Biochemist: The target is a methyltransferase from Hiyaavirus, possibly just one domain: MPGFSALCRRHQVKPGPLVHVGNAQGREIPEYYEAGFTNITVVESAPDRVRALRTRFPGVDVQEVTGEVGFRLDAACPLAHVAVVNIPGHELAVLEFAPWDSLRLLIVVTSASDNSAGASSYDLLTEVATTRGFVEVDRWKRTADADLDVAFVKLGRDEHQ

The starting binder is a nanobody, numbered sequentially rather than by antibody convention: QVQLVESGGGLVQAEGSLRLSCLVSGDTSDALELGWYRQAPGKQREFVARILNSGKIKYADSVRGRFTISKDNSKKTLYLQMGSLQPEDTAVYYCRLQAFGAYWGQGTQVTVSS

Predicted starting complex, target first:
């Protein structure tokens, strides 16, 4: 994820608990460390990926789950400042129990198409985020044909705290 | 819990019009989207139209210009106005509410005769 540290600095996203859901190949973890995040949780369902992450990153809390929708995000990382959600087709289920009060940055891998029966889409995920007081601040594709990554930041974070 | 009850289906001649209604009851505070889907015999269920909580509307290409989705929040009712109906529009039409999970009605049959 190019520019994660710059994104956090630009939008004054302070280090704190970070949760990464799905499709974690490990390349993201060094970027999270570079941005100053040291309390990292990864939720992952593939046993070989879980083992690889635990071996490479023993300081990361890798939580193995047996399905894409059998966990609560606010239980996995109750005070998350940052959530990175890459779990195609299950984004709404993950976000239903997100720790919205603490969350400051949400990155979602999403599809630009919304013509499927109930599949998560850019428009629907944007509706979820804006209802919770977030605004889109960046978007990018990992390849020319890839799904769209979208970054949303919470408005009103300038409170004295 | 949410319940969806469709009505207004029936038999209509080609080039005719029909209006479907979907009465939405229960706790809808988490609703994100209301929509219509349809399933013809032997085919997969397909998207027809939807309206987001923000009011943003989308139609399938096959119905664009002929169908109009709308809602009346005071009556908790979603509508589908169908015009210029063709035999290919024959299907069971389903109302859908998307919250974090999806809720479906039982469907209403629309039959367009030539």
């Amino acid at each position: 994820m190019p520019g994660f540290s710059a994104l956090c600095r630009r939008h004054q996203v302070k280090p704190g608990p970070l949760v990464h859901v799905g499709n974690a190949q490990g390349r993201e973890i060094p970027e999270y460390y570079e941005a100053g995040f040291t309390n990292i949780t990864v939720v992952e369902s593939a046993p070989d990926r879980v083992r690889a992450l635990r071996t490479r990153f023993p300081g990361v809390d890798v939580q193995e789950v047996t399905g894409e929708v059998g966990f609560r995000l606010d239980a996995a990382c109750p005070l998350a400042h940052v959530a990175v959600v890459n779990i195609p087709g299950h984004e709404l289920a993950v976000l239903e129990f997100a720790p919205w009060d603490s969350l400051r940055l949400l990155i979602v891998v999403t599809s630009a198409s919304d013509n499927s029966a109930g599949a998560s889409s850019y428009d629907l995920l944007t509706e979820v985020a804006t209802t919770r007081g977030f605004v889109e601040v960046d978007r990018w594709k990992r390849t020319a044909d890839a799904d769209l990554d979208v970054a949303f930041v919470k408005l009103g974070r300038d409170e004295h705290q | 819990q949410v319940q969806l009850v469709e009505s207004g289906g029936g038999l209509v001649q080609a080039e005719g019009s029909l209006r479907l209604s979907c009465l939405v009851s229960g706790d809808t505070s988490d609703a994100l989207e209301l929509g219509w889907y349809r399933q013809a015999p032997g085919k997969q269920r397909e998207f027809v139209a939807r309206i987001l909580n923000s009011g943003k509307i989308k139609y399938a290409d096959s119905v664009r210009g002929r169908f109009t989705i709308s809602k009346d929040n005071s009556k908790k009712t979603l509508y589908l106005q169908m015009g210029s109906l063709q035999p290919e529009d024959t299907a069971v039409y389903y109302c859908r509410l998307q919250a974090f999970g999806a809720y479906w009605g039982q469907g209403t049959q629309v039959t367009v005769s030539s």

Where do they meet?

Structural biologist: The structures and binding effects here are all computed, not measured. The nanobody sits against target helices bearing hydrophobic L92, L124 and V128 and acidic E96, D123 and E127, and against the loop from D114 to A119. Each variant is compared with the best design so far, the reference.

Biochemist: What is expected of L32→I/R96→D? Binder L32, in CDR1, rests on target L124 and V128, while R96, in CDR3, grazes target A117.

Structural biologist: Binding is likely impaired. No reliable pose emerges, so I can only suggest that isoleucine's branching or the charge reversal disturbs the fit.

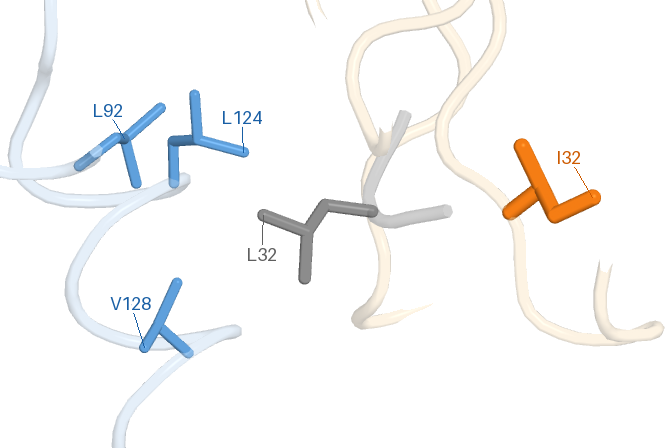
L32→I on the earlier pose near target L92, L124 and V128, with the old side chain gray, the new one orange and the target blue. Here and below, any dashes link polar atoms that lie close in one sampled model; the text goes by what most predictions agree on, which may be fewer bonds.

Biochemist: Is L32→F/Q98→R worth making? Binder Q98, in CDR3, lies against target L92.

Structural biologist: No, it is predicted to bind worse. Its placement is uncertain, but both side chains grow and may crowd the hydrophobic patch.

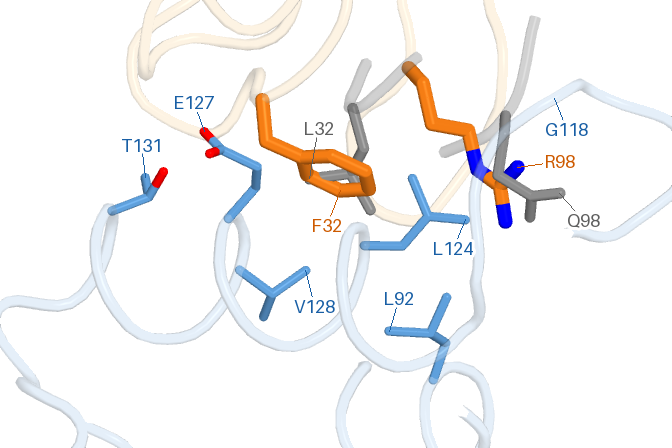
L32→F/Q98→R near target L92, L124, E127 and V128.

Biochemist: Is R96→Y/F100→W a better binder? CDR3's F100 nestles against target L92, L95 and E96.

Structural biologist: It is modelled as poorer, with no dependable structure. Tryptophan may be too bulky there, though the swap at 96 could equally be responsible.

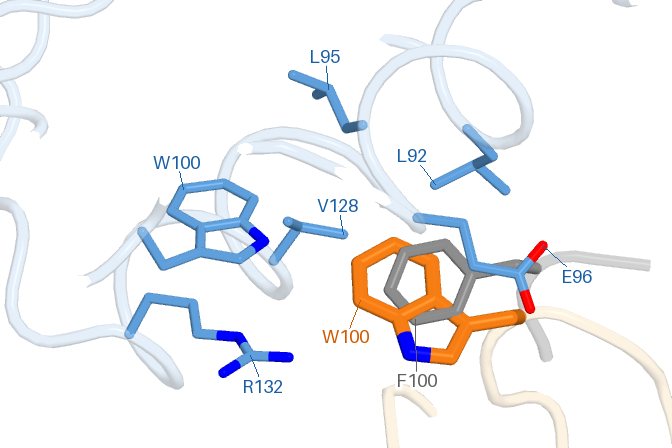
Binder F100→W near target L92, L95, E96 and the target's own W100.

Biochemist: What about S54→G/K56→I/F100→Y? In CDR2, S54 hydrogen-bonds to target E127, and K56 forms a salt bridge with target D123.

Structural biologist: Expect weaker binding. The new contacts are unclear, but removing a hydroxyl and a positive charge plausibly leaves those acids less well partnered.

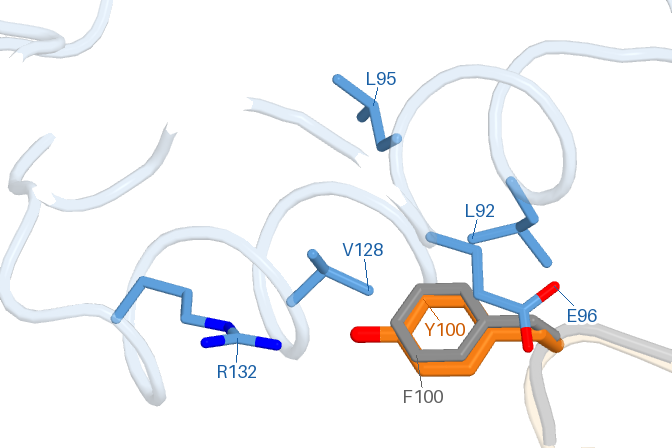
F100→Y near target L92, L95 and E96.

Biochemist: Would R50→N/R96→V merit synthesis? CDR2's R50 also pairs with target D123.

Structural biologist: No, predicted binding falls, and the pose is unresolved. Asparagine is short and neutral, so losing the salt bridge is a reasonable suspect.

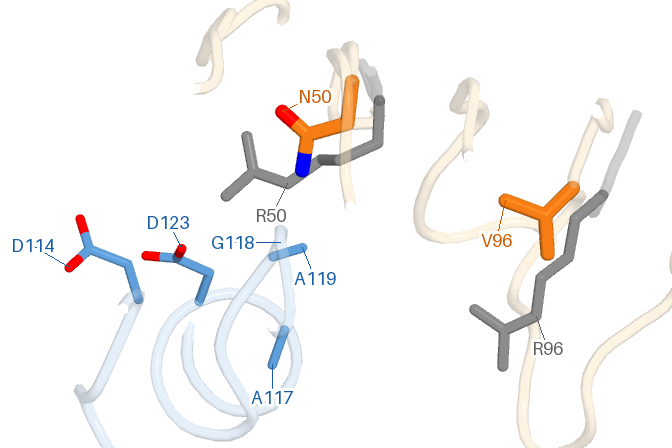
R50→N/R96→V near target A117, G118 and D123.

Biochemist: Does L32→V/S54→D beat the reference? These binder positions meet the hydrophobic patch and target E127, respectively.

Structural biologist: No, it is computed to be poorer, without a trustworthy pose. Valine may fall short of the patch, and aspartate may repel E127.

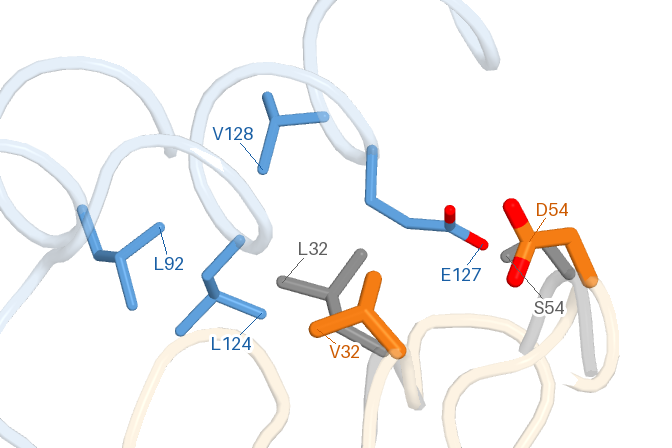
L32→V/S54→D on the earlier pose near target L124, E127 and V128.

Biochemist: What is the forecast for E33→S/R50→E/F100→L? CDR1's E33 only brushes target L124, while R50 and F100 engage target D123 and the L92 helix.

Structural biologist: Binding is predicted to suffer. There is no firm structure, but glutamate could repel D123, and leucine lacks the ring's broad surface.

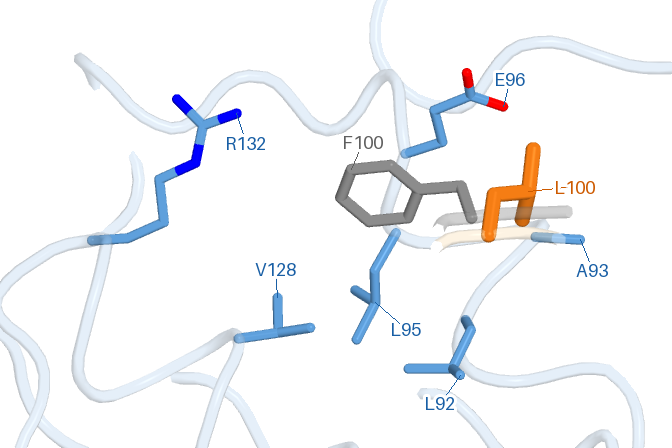
F100→L near target L92, L95 and E96.

Biochemist: Should I make K58→Y/A99→I? CDR2's K58 lies against target D114 in a salt bridge, and CDR3's A99 skims target L92.

Structural biologist: No, it is expected to bind less well. Its position is undetermined, though tyrosine cannot replace the charge pairing, which may matter.

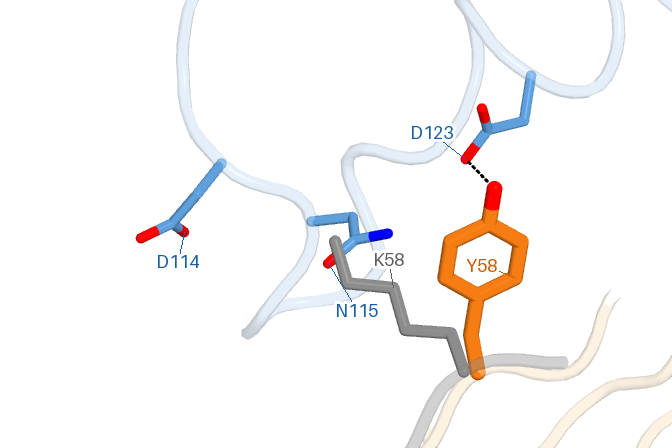
K58→Y near target D114, N115 and D123.

Biochemist: Is N53→S/R96→K/A99→P an improvement? The old residues have only glancing contact with target E127, A117 and L92, respectively.

Structural biologist: No, the prediction is poorer, with no settled pose. Such light contacts don't explain it, although proline might distort CDR3.

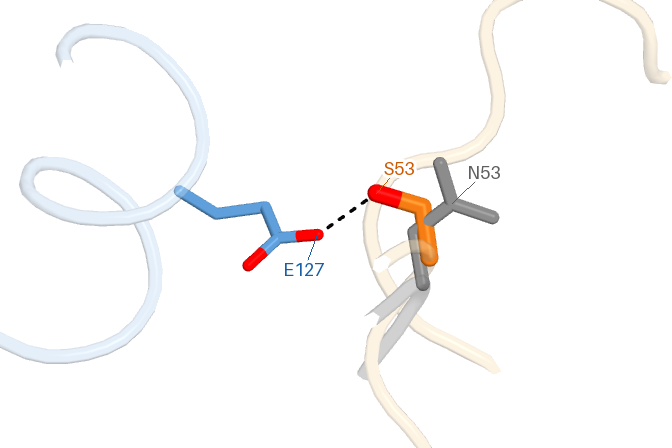
N53→S near target E127.

Biochemist: How should L52→V/R96→K fare? CDR2's L52 leans on target D123, and R96 is at the fringe of target A117.

Structural biologist: Binding is likely impaired, and the modelled geometry is unreliable. Both swaps are conservative, so perhaps side-chain shape matters as well as chemical class.

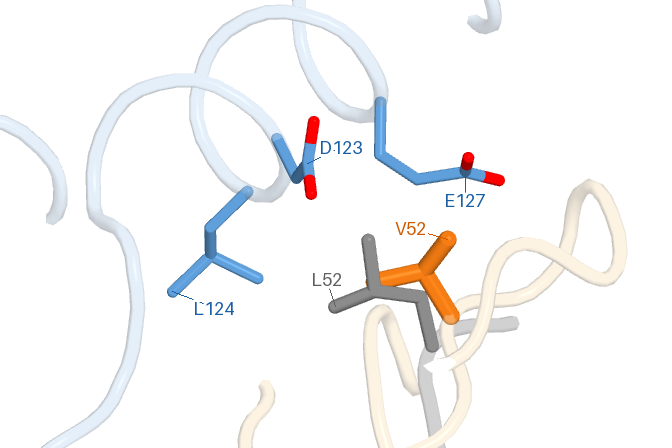
L52→V near target D123, L124 and E127.

Biochemist: Is L52→P/F100→D worth synthesizing? It replaces the residues resting on target D123 and the L92 helix.

Structural biologist: No, it is predicted to bind worse and cannot be placed with confidence. Proline may strain CDR2, and aspartate would bring negative charge toward target E96.

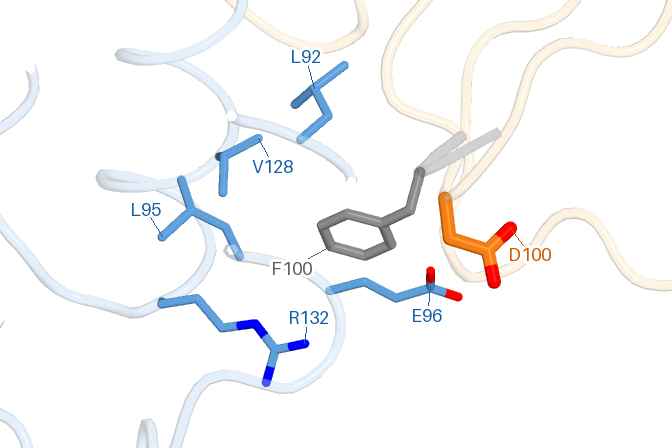
F100→D on the earlier pose near target L92, L95 and E96.

Biochemist: Is E33→V/F100→Y better than the reference, still the starting design? E33 brushes target L124, and F100 meets target L92, L95 and E96.

Structural biologist: Yes, it is the better predicted binder and becomes the reference. V33 still only grazes L124, while Y100 keeps L92 and E96 but leaves L95. Elsewhere, binder R50 gains a hydrogen bond to target G118's backbone, L52 settles against target E127, and K56 loses its salt bridge.

Removing an acid near a hydrophobic and acidic surface may help. However, E33→S and F100→Y each appear in a losing combination, and neither swap here is isolated.

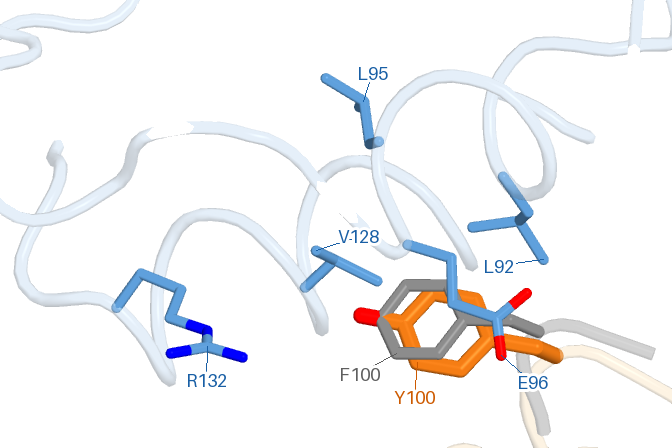
F100→Y near target L92, E96 and V128.

Biochemist: What do you expect from L52→Y/Y100→F? L52 now contacts target E127, and Y100 contacts target L92 and E96.

Structural biologist: Predicted binding drops. Y52 reaches target A119, D123 and E127, hydrogen-bonding to D123, and F100 adds target V128. Binder R50 meets A119, and K56 regains its bridge. But framework Y37 and F47 lose their hold on target A117, including Y37's hydrogen bond to its backbone. The larger residue at 52 may lever the framework off that loop.

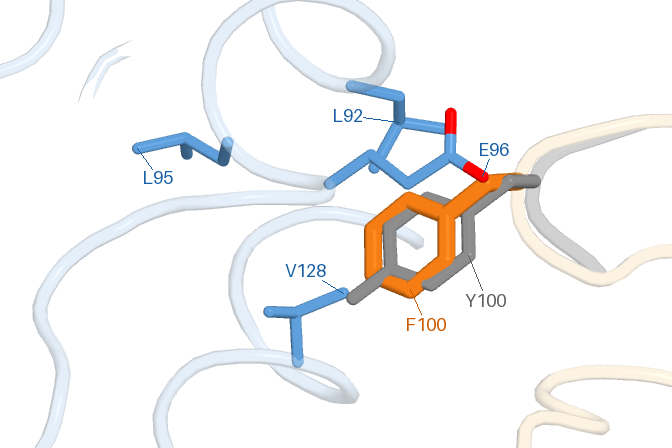
Y100→F near target L92, E96 and V128.

Biochemist: Is L32→S/Y100→M one to make? In this reference, L32 touches target L92, E127 and V128, and Y100 shares L92.

Structural biologist: No, weaker binding is expected. Neither new residue keeps a stable contact, and the nanobody shifts. Binder Y37 and R96 hydrogen-bond to target S116's backbone and R50 meets target G118, but Y37 and F47 again leave A117. The leucine and the ring probably help anchor the pose.

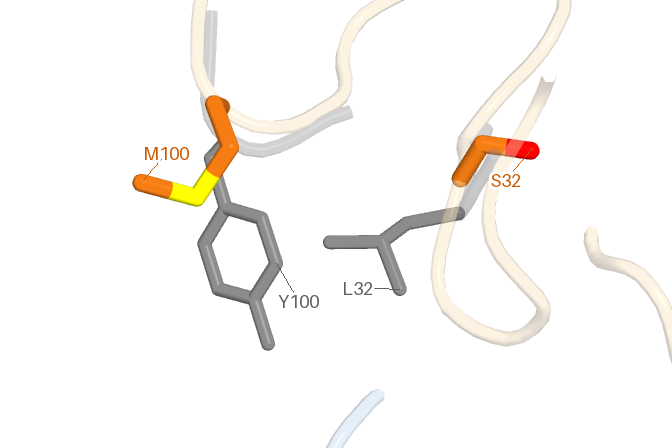
L32→S/Y100→M with the old binder laid onto the variant's pose and no target residue near enough to draw.

Biochemist: Does A31→V/Y100→F improve on the reference? CDR1's A31 has no lasting target contact, and Y100 sits on target L92 and E96.

Structural biologist: Yes, it is modelled as better, and both swaps carry forward. F100 adds target V128, and binder L32 picks up target L124. V31 still makes no stable contact, so any effect may be indirect. Closer hydrophobic packing is plausible, but Y100→F loses when paired with L52→Y, so it can't take the credit alone.

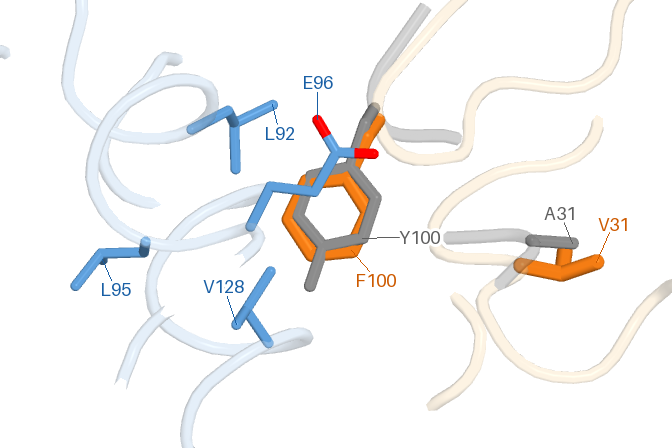
A31→V/Y100→F with target L92, E96 and V128.

Biochemist: What is the outlook for D30→N/V33→M/N53→L? D30 and V33 lightly touch target R132 and L124, respectively, and CDR2's N53 has a backbone hydrogen bond with target E127.

Structural biologist: Predicted binding improves greatly, making this the reference. M33 lies against target A119 and L124, L53 keeps the backbone bond, and N30 has no persistent contact. Binder F100 loses target V128. Methionine's long, flexible side chain may fill space that valine cannot reach, though the gain belongs to the swaps together.

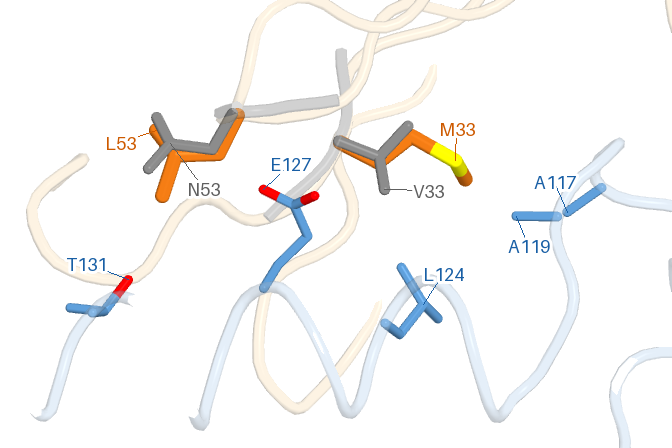
V33→M/N53→L near target A119, L124 and E127.

Biochemist: Would R50→K/L52→M/A99→E be worth making? R50 bonds to target D123 and the G118 backbone, L52 rests on target E127, and A99 skims target L92.

Structural biologist: No, it is predicted to bind far worse, with no credible pose. Lysine keeps the charge but may not span both partners as arginine does. Glutamate near an acidic surface, or the change at 52, could also contribute.

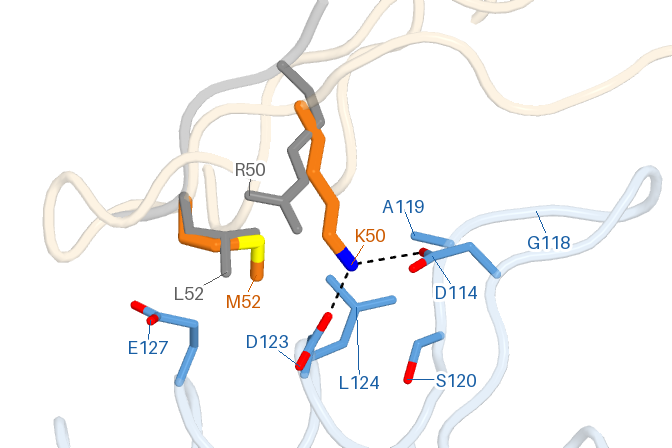
R50→K/L52→M near target G118, D123 and E127.

Biochemist: Which design is best overall?

Structural biologist: The one carrying D30→N/A31→V/E33→M/N53→L, with F100 restored. It has a confidently modelled interface and is predicted to bind far better than the start: QVQLVESGGGLVQAEGSLRLSCLVSGDTSNVLMLGWYRQAPGKQREFVARILLSGKIKYADSVRGRFTISKDNSKKTLYLQMGSLQPEDTAVYYCRLQAFGAYWGQGTQVTVSS

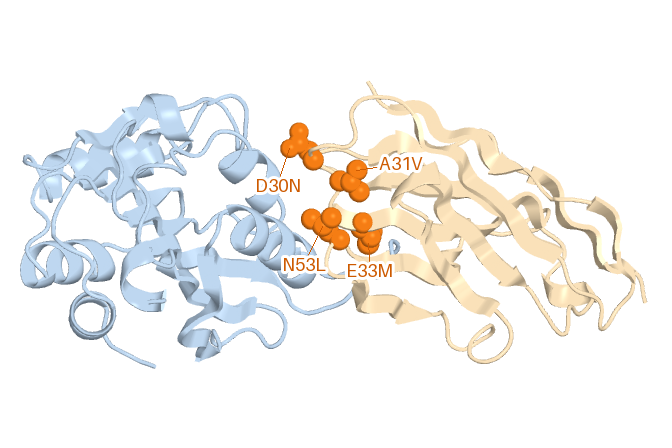
The final complex, with the target pale blue, the binder pale orange and side chains that differ from the start as orange spheres.

Biochemist: So what does this target want from a binder?

Structural biologist: The predictions favor hydrophobic packing bordered by partners for the target's acids. For packing, they favor binder L32 against target L92, L124 and V128, M33 reaching target A119 and L124, and phenylalanine or tyrosine at 100 against target L92 and E96. Binder Q98 also rests on L124.

On the polar side, they favor binder R50 for target D123 and G118, K58 for target D114, and S54 for target E127, supported by L52 and the backbone bond at 53. Framework Y37 and F47 hold the target loop at A117, whereas binder K56's salt bridge appears dispensable.

They disfavor combinations that add acids at binder 50, 54, 96, 99 or 100, replace the leucines at 32 or 52, put proline at 52 or 99, or pull the framework off A117. Every variant combines swaps, so each single-position preference remains an inference.